# Fitting a helical minibinder to an archaeal Roadblock/LAMTOR2 protein

An alanine, offering little more than a methyl group, lay at the middle of the binding site on the target, an archaeal Roadblock/LAMTOR2 domain-containing protein. A 63-residue minibinder set two helices against this surface. Every structure and change in binding described here was predicted by computation, and none was observed in an experiment.

Target sequence: MLADGAARLQTVLAELRRLPGILGVTIARRDGILIAHSLPKNMDPKKIAAMAAAIVGTSEMAAVEMGLGTFNQSIVDTHIGKLMATGAGEEAILVTMLRNEANMGLIHLSVDRAVQSIAGILLAQEVPA

Starting binder: SSPRELWKRLFSSAIKQNRDRRRRLRSEAENAPDGGSPEGQERIEAITAVIEVLEEFLAAVEA

Predicted structure:
């Protein structure tokens, strides 16, 4: 069961990694626990997980304070690239690192599909309601 | 108030929330019959890393 879920998560990450412009992908819990990743060797997956949890946590608090509803994603846009941190169900975050040349329309569509798949996989790992 | 002041308050609130979560996890480990589980220790370490990132964010906004 855990090995099957992990394999399905890796399939989702592999599909994202095929998109032009994606530098790396990480799945983390909102408490900073690393779940899965597909990253270049020069990137520290545990550090990325902690950073994503911090970004998402503060962005969620901001959204609540401003009455904007449920958090969906945060984007850090730099001269070199982008970091997208997108909610994947109640407990997970998908972190997508991109070159600035990436097709953002395609990336947004693909990330939206990916987080729904991730949420479904992780929910299937939990005790059924 | 300014956007800078808003972010200072949000980072400070996030730090407090995570410190409270860590305190609860540490208390659970101290009260556990075997001194806590490896999973509990991993969560404490992860939350500590999150707090450190948030403290860096707050420091950057205050500079």
């Amino acid at each position: 069961m855990l090995a099957d879920g992990a394999a399905r998560l890796q399939t989702v990450l592999a599909e994202l990694r095929r998109l032009p412009g994606i530098l790396g992908v990480t799945i983390a819990r909102r408490d900073g626990i690393l779940i899965a990743h597909s990253l270049p060797k020069n990137m520290d997956p545990k550090k990325i997980a902690a950073m994503a949890a911090a970004i998402v946590g503060t962005s969620e608090m901001a959204a609540v304070e401003m009455g904007l509803g449920t958090f969906n994603q945060s984007i850090v846009d730099t001269h070199i690239g982008k970091l997208m941190a997108t909610g994947a169900g109640e407990e997970a975050i998908l972190v997508t690192m991109l070159r600035n040349e990436a097709n953002m329309g395609l990336i947004h569509l693909s990330v939206d599909r990916a987080v729904q798949s991730i949420a479904g996989i992780l929910l299937a790992q939990e005790v059924p309601a | 108030s300014s956007p800078r002041e808003l972010w200072k308050r949000l980072f400070s609130s996030a730090i407090k929330q995570n410190r409270d979560r860590r305190r609860r996890l540490r208390s659970e480990a101290e009260n556990a019959p075997d001194g806590g589980s490896p999973e509990g220790q991993e969560r404490i370490e992860a939350i500590t890393a999150v707090i450190e990132v948030l403290e860096e964010f707050l420091a950057a906004v205050e500079a």

Each step edited the working design, the best binder so far. Residues belong to the binder unless marked as the target's.

## Step 1: F11N and R43N

F11 rested on target T58, while R43 formed a salt bridge with target D31, touched target I33 and lay near the like-charged target R29. Changing both to asparagine was computed to be unfavorable. No reliable pose emerged, perhaps because ring packing and an ion pair were removed together.

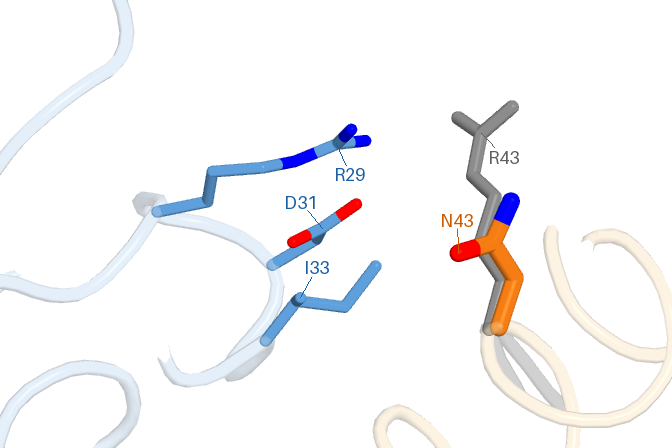
R43N near target R29, D31 and I33, with the old side chain gray, the new one orange and target residues blue. These views use one predicted model apiece and draw its polar contacts as dashes; the text goes by what most predictions agree on, which may be fewer bonds.

## Step 2: A46Y and V50K

A46 sat against the target's loop at G32 and I33, and V50 against its helix at A50 and A54. The computed effect was unfavorable, and the binder could not be placed with confidence. Tyrosine may have crowded the loop, or lysine buried a charge among methyl groups.

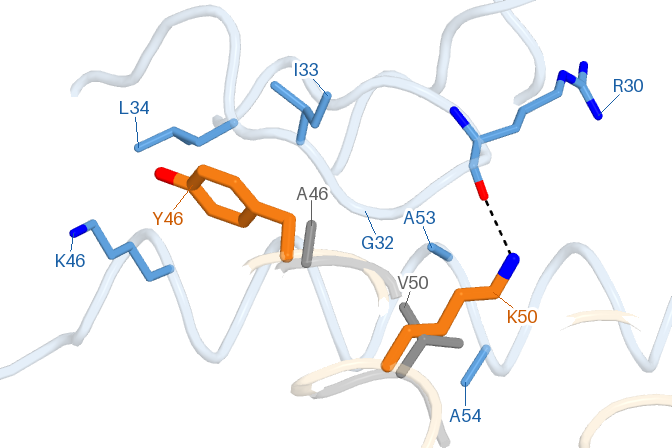
A46Y and V50K near target G32, I33 and A54.

## Step 3: F11L and L54A

F11 met target T58, and L54 covered target A54. Shrinking both was computed to be unfavorable. The pose became uncertain, possibly because the smaller side chains no longer reached the target helix.

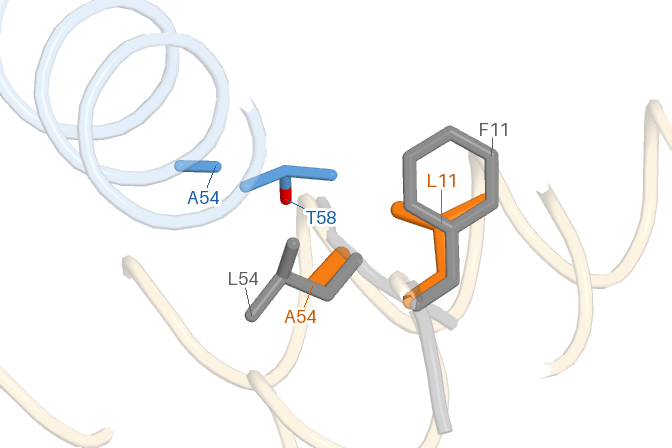
F11L and L54A with target A54 and T58.

## Step 4: L6M and L10I

L6 grazed target E65 and M66, while L10 lay on target M61 and A62. This pair was computed to be about neutral and was not kept. M6 pressed closer, I10 added target T58, and W7 gained target A62, but Q17 left target M61 and V53 left target A50. Gains and losses may have canceled.

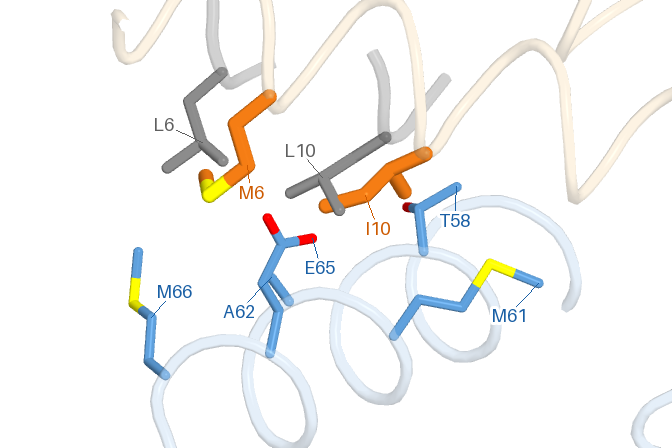
L6M and L10I with target T58, M61, A62, E65 and M66.

## Step 5: R43V and A46L

R43 paired with target D31, and A46 adjoined target G32 and I33. The hydrophobic replacements were computed to be unfavorable and gave no dependable pose. Valine cannot form a salt bridge, and leucine may have been too bulky for the loop.

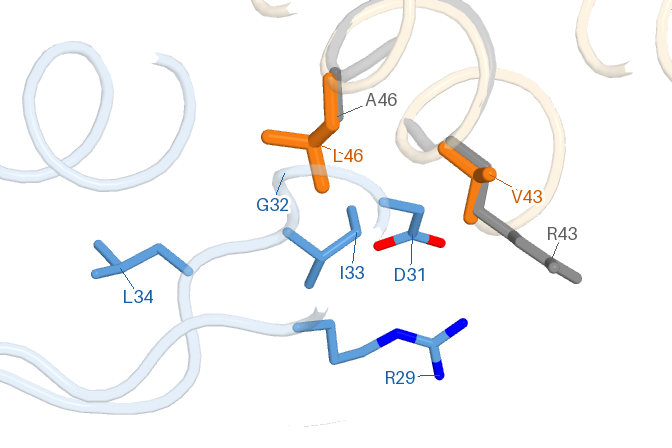
R43V and A46L laid onto the earlier design's pose, near target D31, G32 and I33.

## Step 6: F11R and S13I

F11 contacted target T58, whereas S13 only brushed target M61. The prediction was unfavorable, so the starting binder remained the working design. The variant's placement was unclear; flexible, charged arginine may have been a poor substitute for a flat ring.

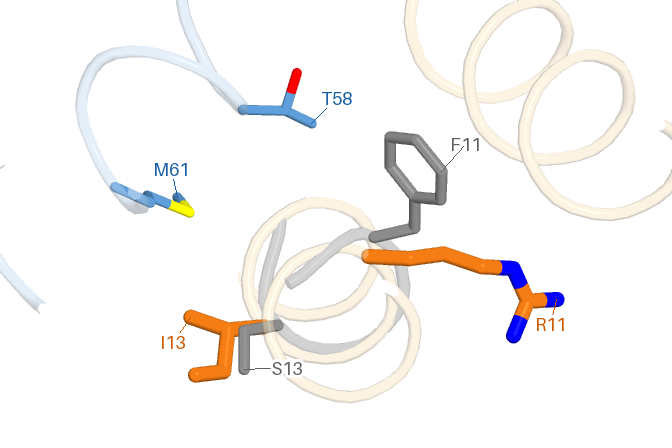
F11R and S13I with target T58 and M61.

## Step 7: A49L and V53A

A49 scarcely reached target A50, while V53, a helical turn away, pressed on target A50, M51 and A54. The pair was computed to be strongly favorable and entered the working design.

L49 now lay against target K46, whose hydrocarbon stem can suit a leucine, and A53 only skimmed the valine's former partners. W7 gained target A62 and R21 formed a salt bridge with target D31, although Q17 lost target M61. Moving bulk from position 53 to 49 plausibly let the helices seat better.

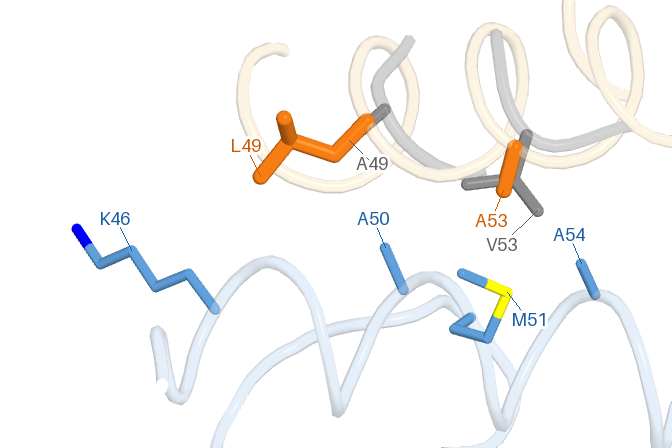
A49L and V53A with target K46, A50, M51 and A54.

## Step 8: A53V and F57M

A53 lightly touched target A50, M51 and A54, and F57 leaned on target A54 and I55. These edits were computed to be unfavorable. V53 engaged target K47, A50, M51 and A54, while M57 kept only target A54. Valine's added contacts may have reflected crowding rather than fit.

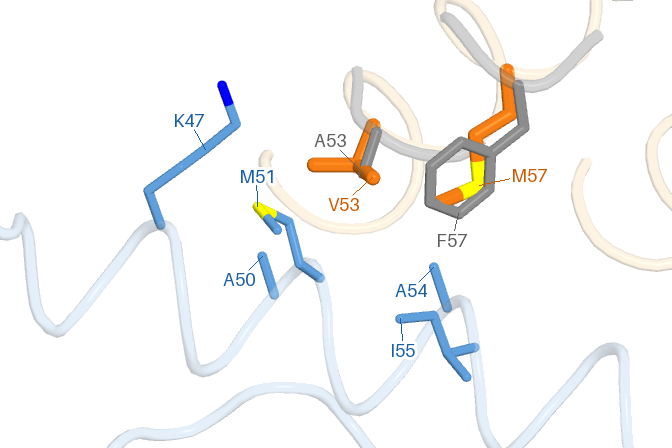
A53V and F57M with target K47, A50, M51, A54 and I55.

## Step 9: R21K and A46M

R21 bridged to target D31, and A46 nestled against target G32 and I33. A strongly unfavorable change was computed, with no trustworthy pose. Lysine preserved the charge, so methionine's bulk at the loop seemed the likelier cause, consistent with the earlier tyrosine and leucine.

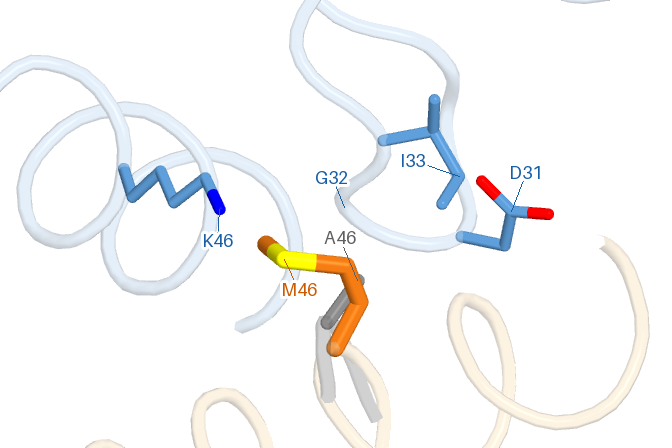
A46M near target D31, G32, I33 and K46.

## Step 10: F11Y and F57L

F11 lay on target T58, and F57 on target A54 and I55. Together the edits were computed to be favorable, and both were carried forward. Y11 kept target T58, L57 shifted to target M51, and R21 lost its salt bridge. Tyrosine conserved the ring and leucine may have suited the pliable methionine, but their contributions were not separated.

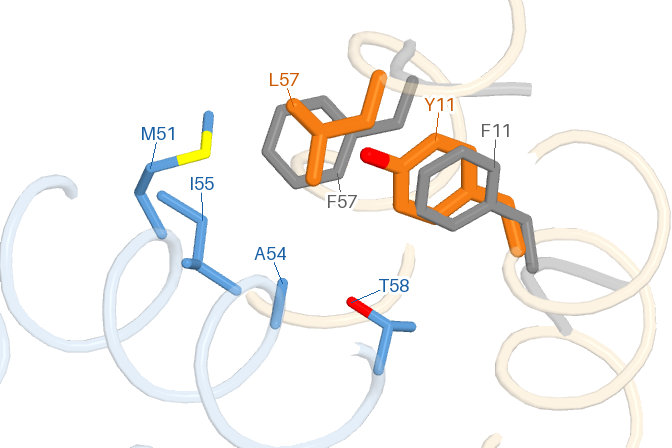
F11Y and F57L with target M51, A54, I55 and T58.

## Step 11: W7K and E56G

W7 spanned target T58 and A62, while E56 just reached target M51. The computed outcome was strongly unfavorable, leaving the pose unresolved. Lysine lacks tryptophan's broad face and glycine tends to loosen helices, so either could have contributed.

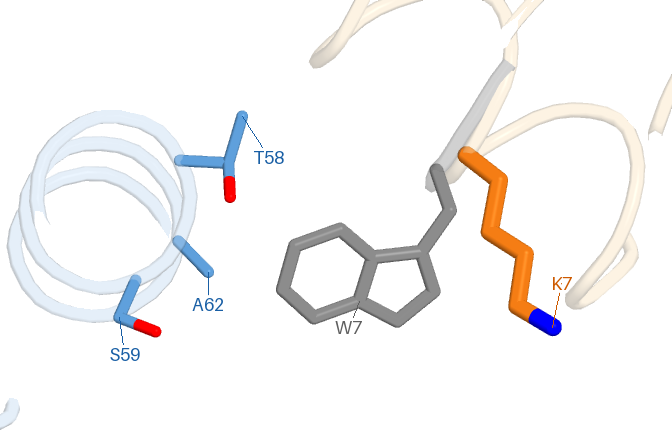
W7K with target T58, S59 and A62.

## Step 12: V50N and L54I

V50 covered target A50 and A54, sharing the latter with L54. Replacing them was computed to be highly unfavorable, and no clear arrangement emerged. Asparagine probably lacked hydrogen-bond partners on this patch, while isoleucine's branch near the backbone may have fitted poorly.

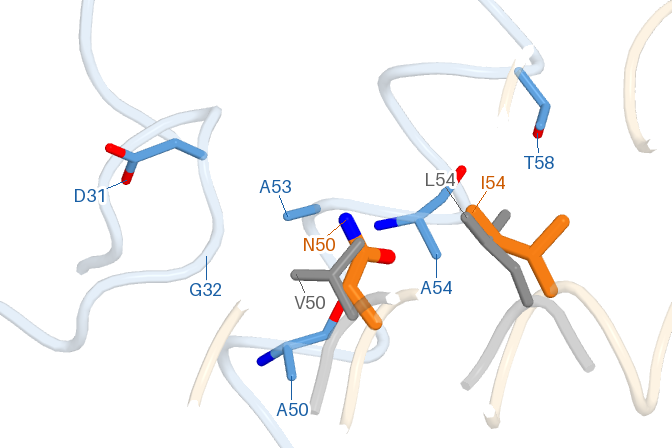
V50N and L54I near target A50, A54 and T58.

## Step 13: L6S and R43G

L6 brushed target E65, and R43 now had only its nearness to the positive target R29. The edits were computed to be strongly unfavorable, with no reliable placement. Those contacts did not explain the loss, though both new residues favor helices less.

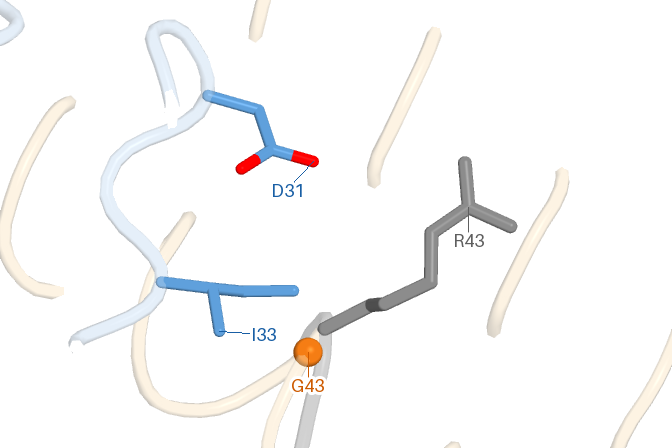
R43G near target D31 and I33.

## Step 14: R9E and E45D

R9 formed a salt bridge with target E65, as E45 did with target K46. The prediction was sharply unfavorable and the pose uncertain. Charge reversal could have turned one attraction into repulsion, while the shorter aspartate may have strained the other.

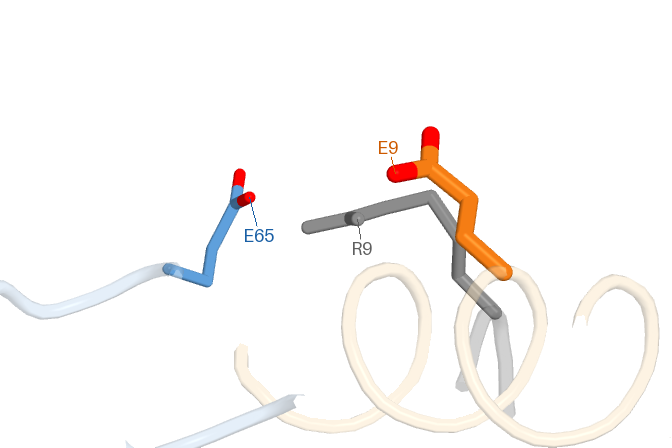
R9E with target E65.

## Step 15: R43Q and E56N

R43 lay near target R29, and E56 grazed target M51. Neutralizing both was computed to be strongly unfavorable. Q43 met target I33, but N56 held no lasting contact and L57 lost target M51. Any relief from repulsion was apparently outweighed, perhaps by that lost packing.

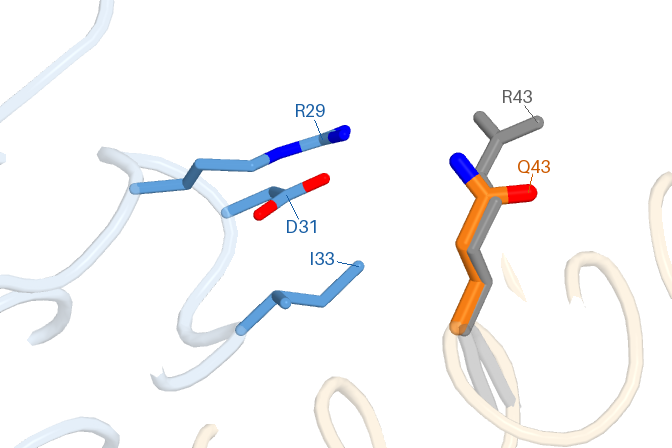
R43Q with target R29, D31 and I33.

## Step 16: Y11L and A53Q

Y11 rested on target T58, and A53 by now sat against target M51. The computed change was heavily unfavorable, without a convincing pose. Losing the ring and enlarging position 53 were both plausible causes, echoing earlier steps.

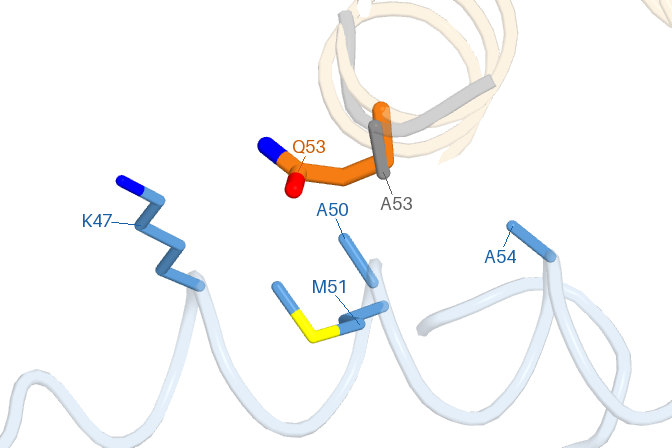
A53Q near target K47, A50, M51 and A54.

## Step 17: A53M and L54S

A53 contacted target M51, and L54 covered target A54. This pair was computed to be strongly unfavorable. M53 reached target A50 and M51, but S54 hardly met target A54. Methionine probably could not repay the lost central packing and may itself have crowded the interface.

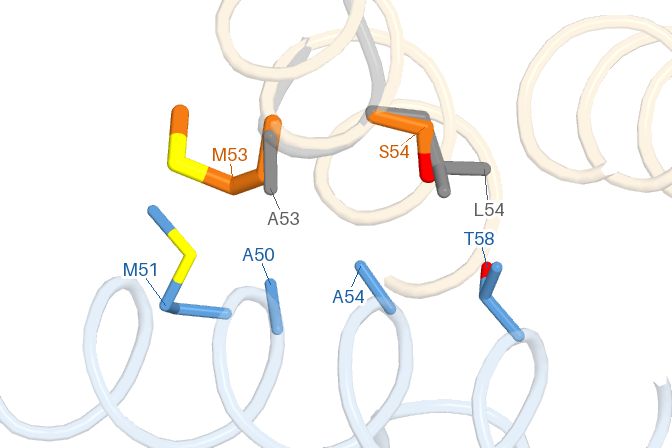
A53M and L54S with target A50, M51, A54 and T58.

## Step 18: P3M and R21K

Neither P3 nor R21 touched the target consistently in the working design. The edits were computed to be favorable and were retained. M3 made no stable contact either, and K21 only brushed target D31, so the contacts left the gain unexplained.

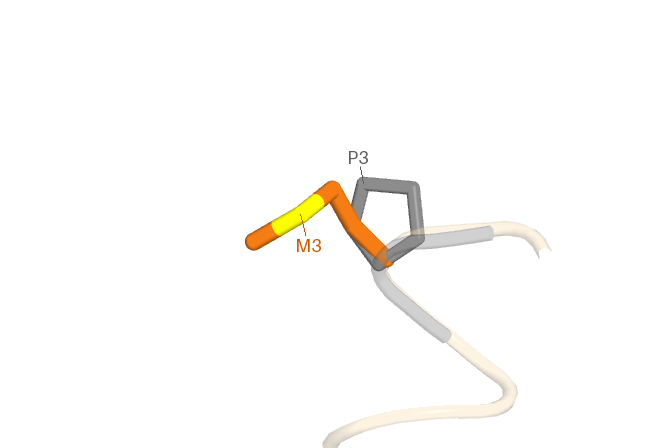
P3M, with no target residue close enough to draw.

## Step 19: L49V and L57W

L49 lay against target K46, and L57 against target M51. Their replacement was computed to be strongly unfavorable and was discarded. No dependable pose remained; valine may have fallen short, or tryptophan needed too much room.

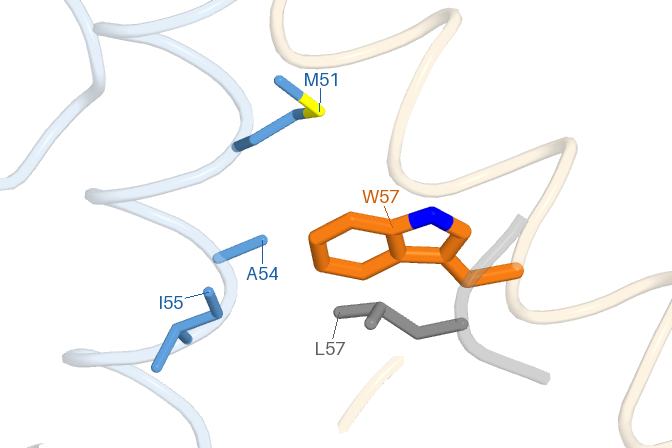
L57W near target M51, A54 and I55.

## The resulting binder

The best design came from step 18 and carried P3M, F11Y, R21K, A49L, V53A and F57L. It was computed to be far more favorable than the start, with a confidently predicted interface.

Final sequence: SSMRELWKRLYSSAIKQNRDKRRRLRSEAENAPDGGSPEGQERIEAITLVIEALEELLAAVEA

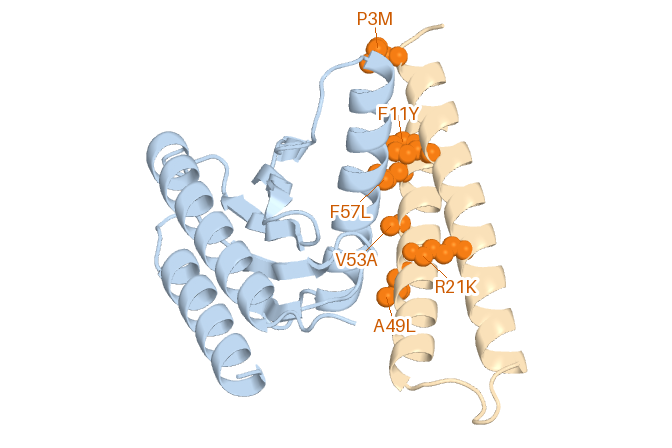
The final complex, with the target pale blue, the binder pale orange and side chains that differ from the start as orange spheres.

## What the target wants

Because edits came in pairs, preferences at single positions remain inferences. The predictions favored an aliphatic center: V50 and L54 over target A54, L49 against target K46, and a small A53 with a medium-sized L57 at target M51. On the first helix, they favored aromatic rings at positions 7 and 11 around target T58, and a hydrophobic position 10 against target M61 and A62.

At the edges, they favored alanine at position 46 beside target I33, and complementary charges pairing R9 with target E65 and E45 with target K46. They also favored keeping R43 despite the nearby target R29. The changes they suggested avoiding were added bulk at 46 or 53, polar residues at 50 or 54, loss of either ring, and glycine within the second helix.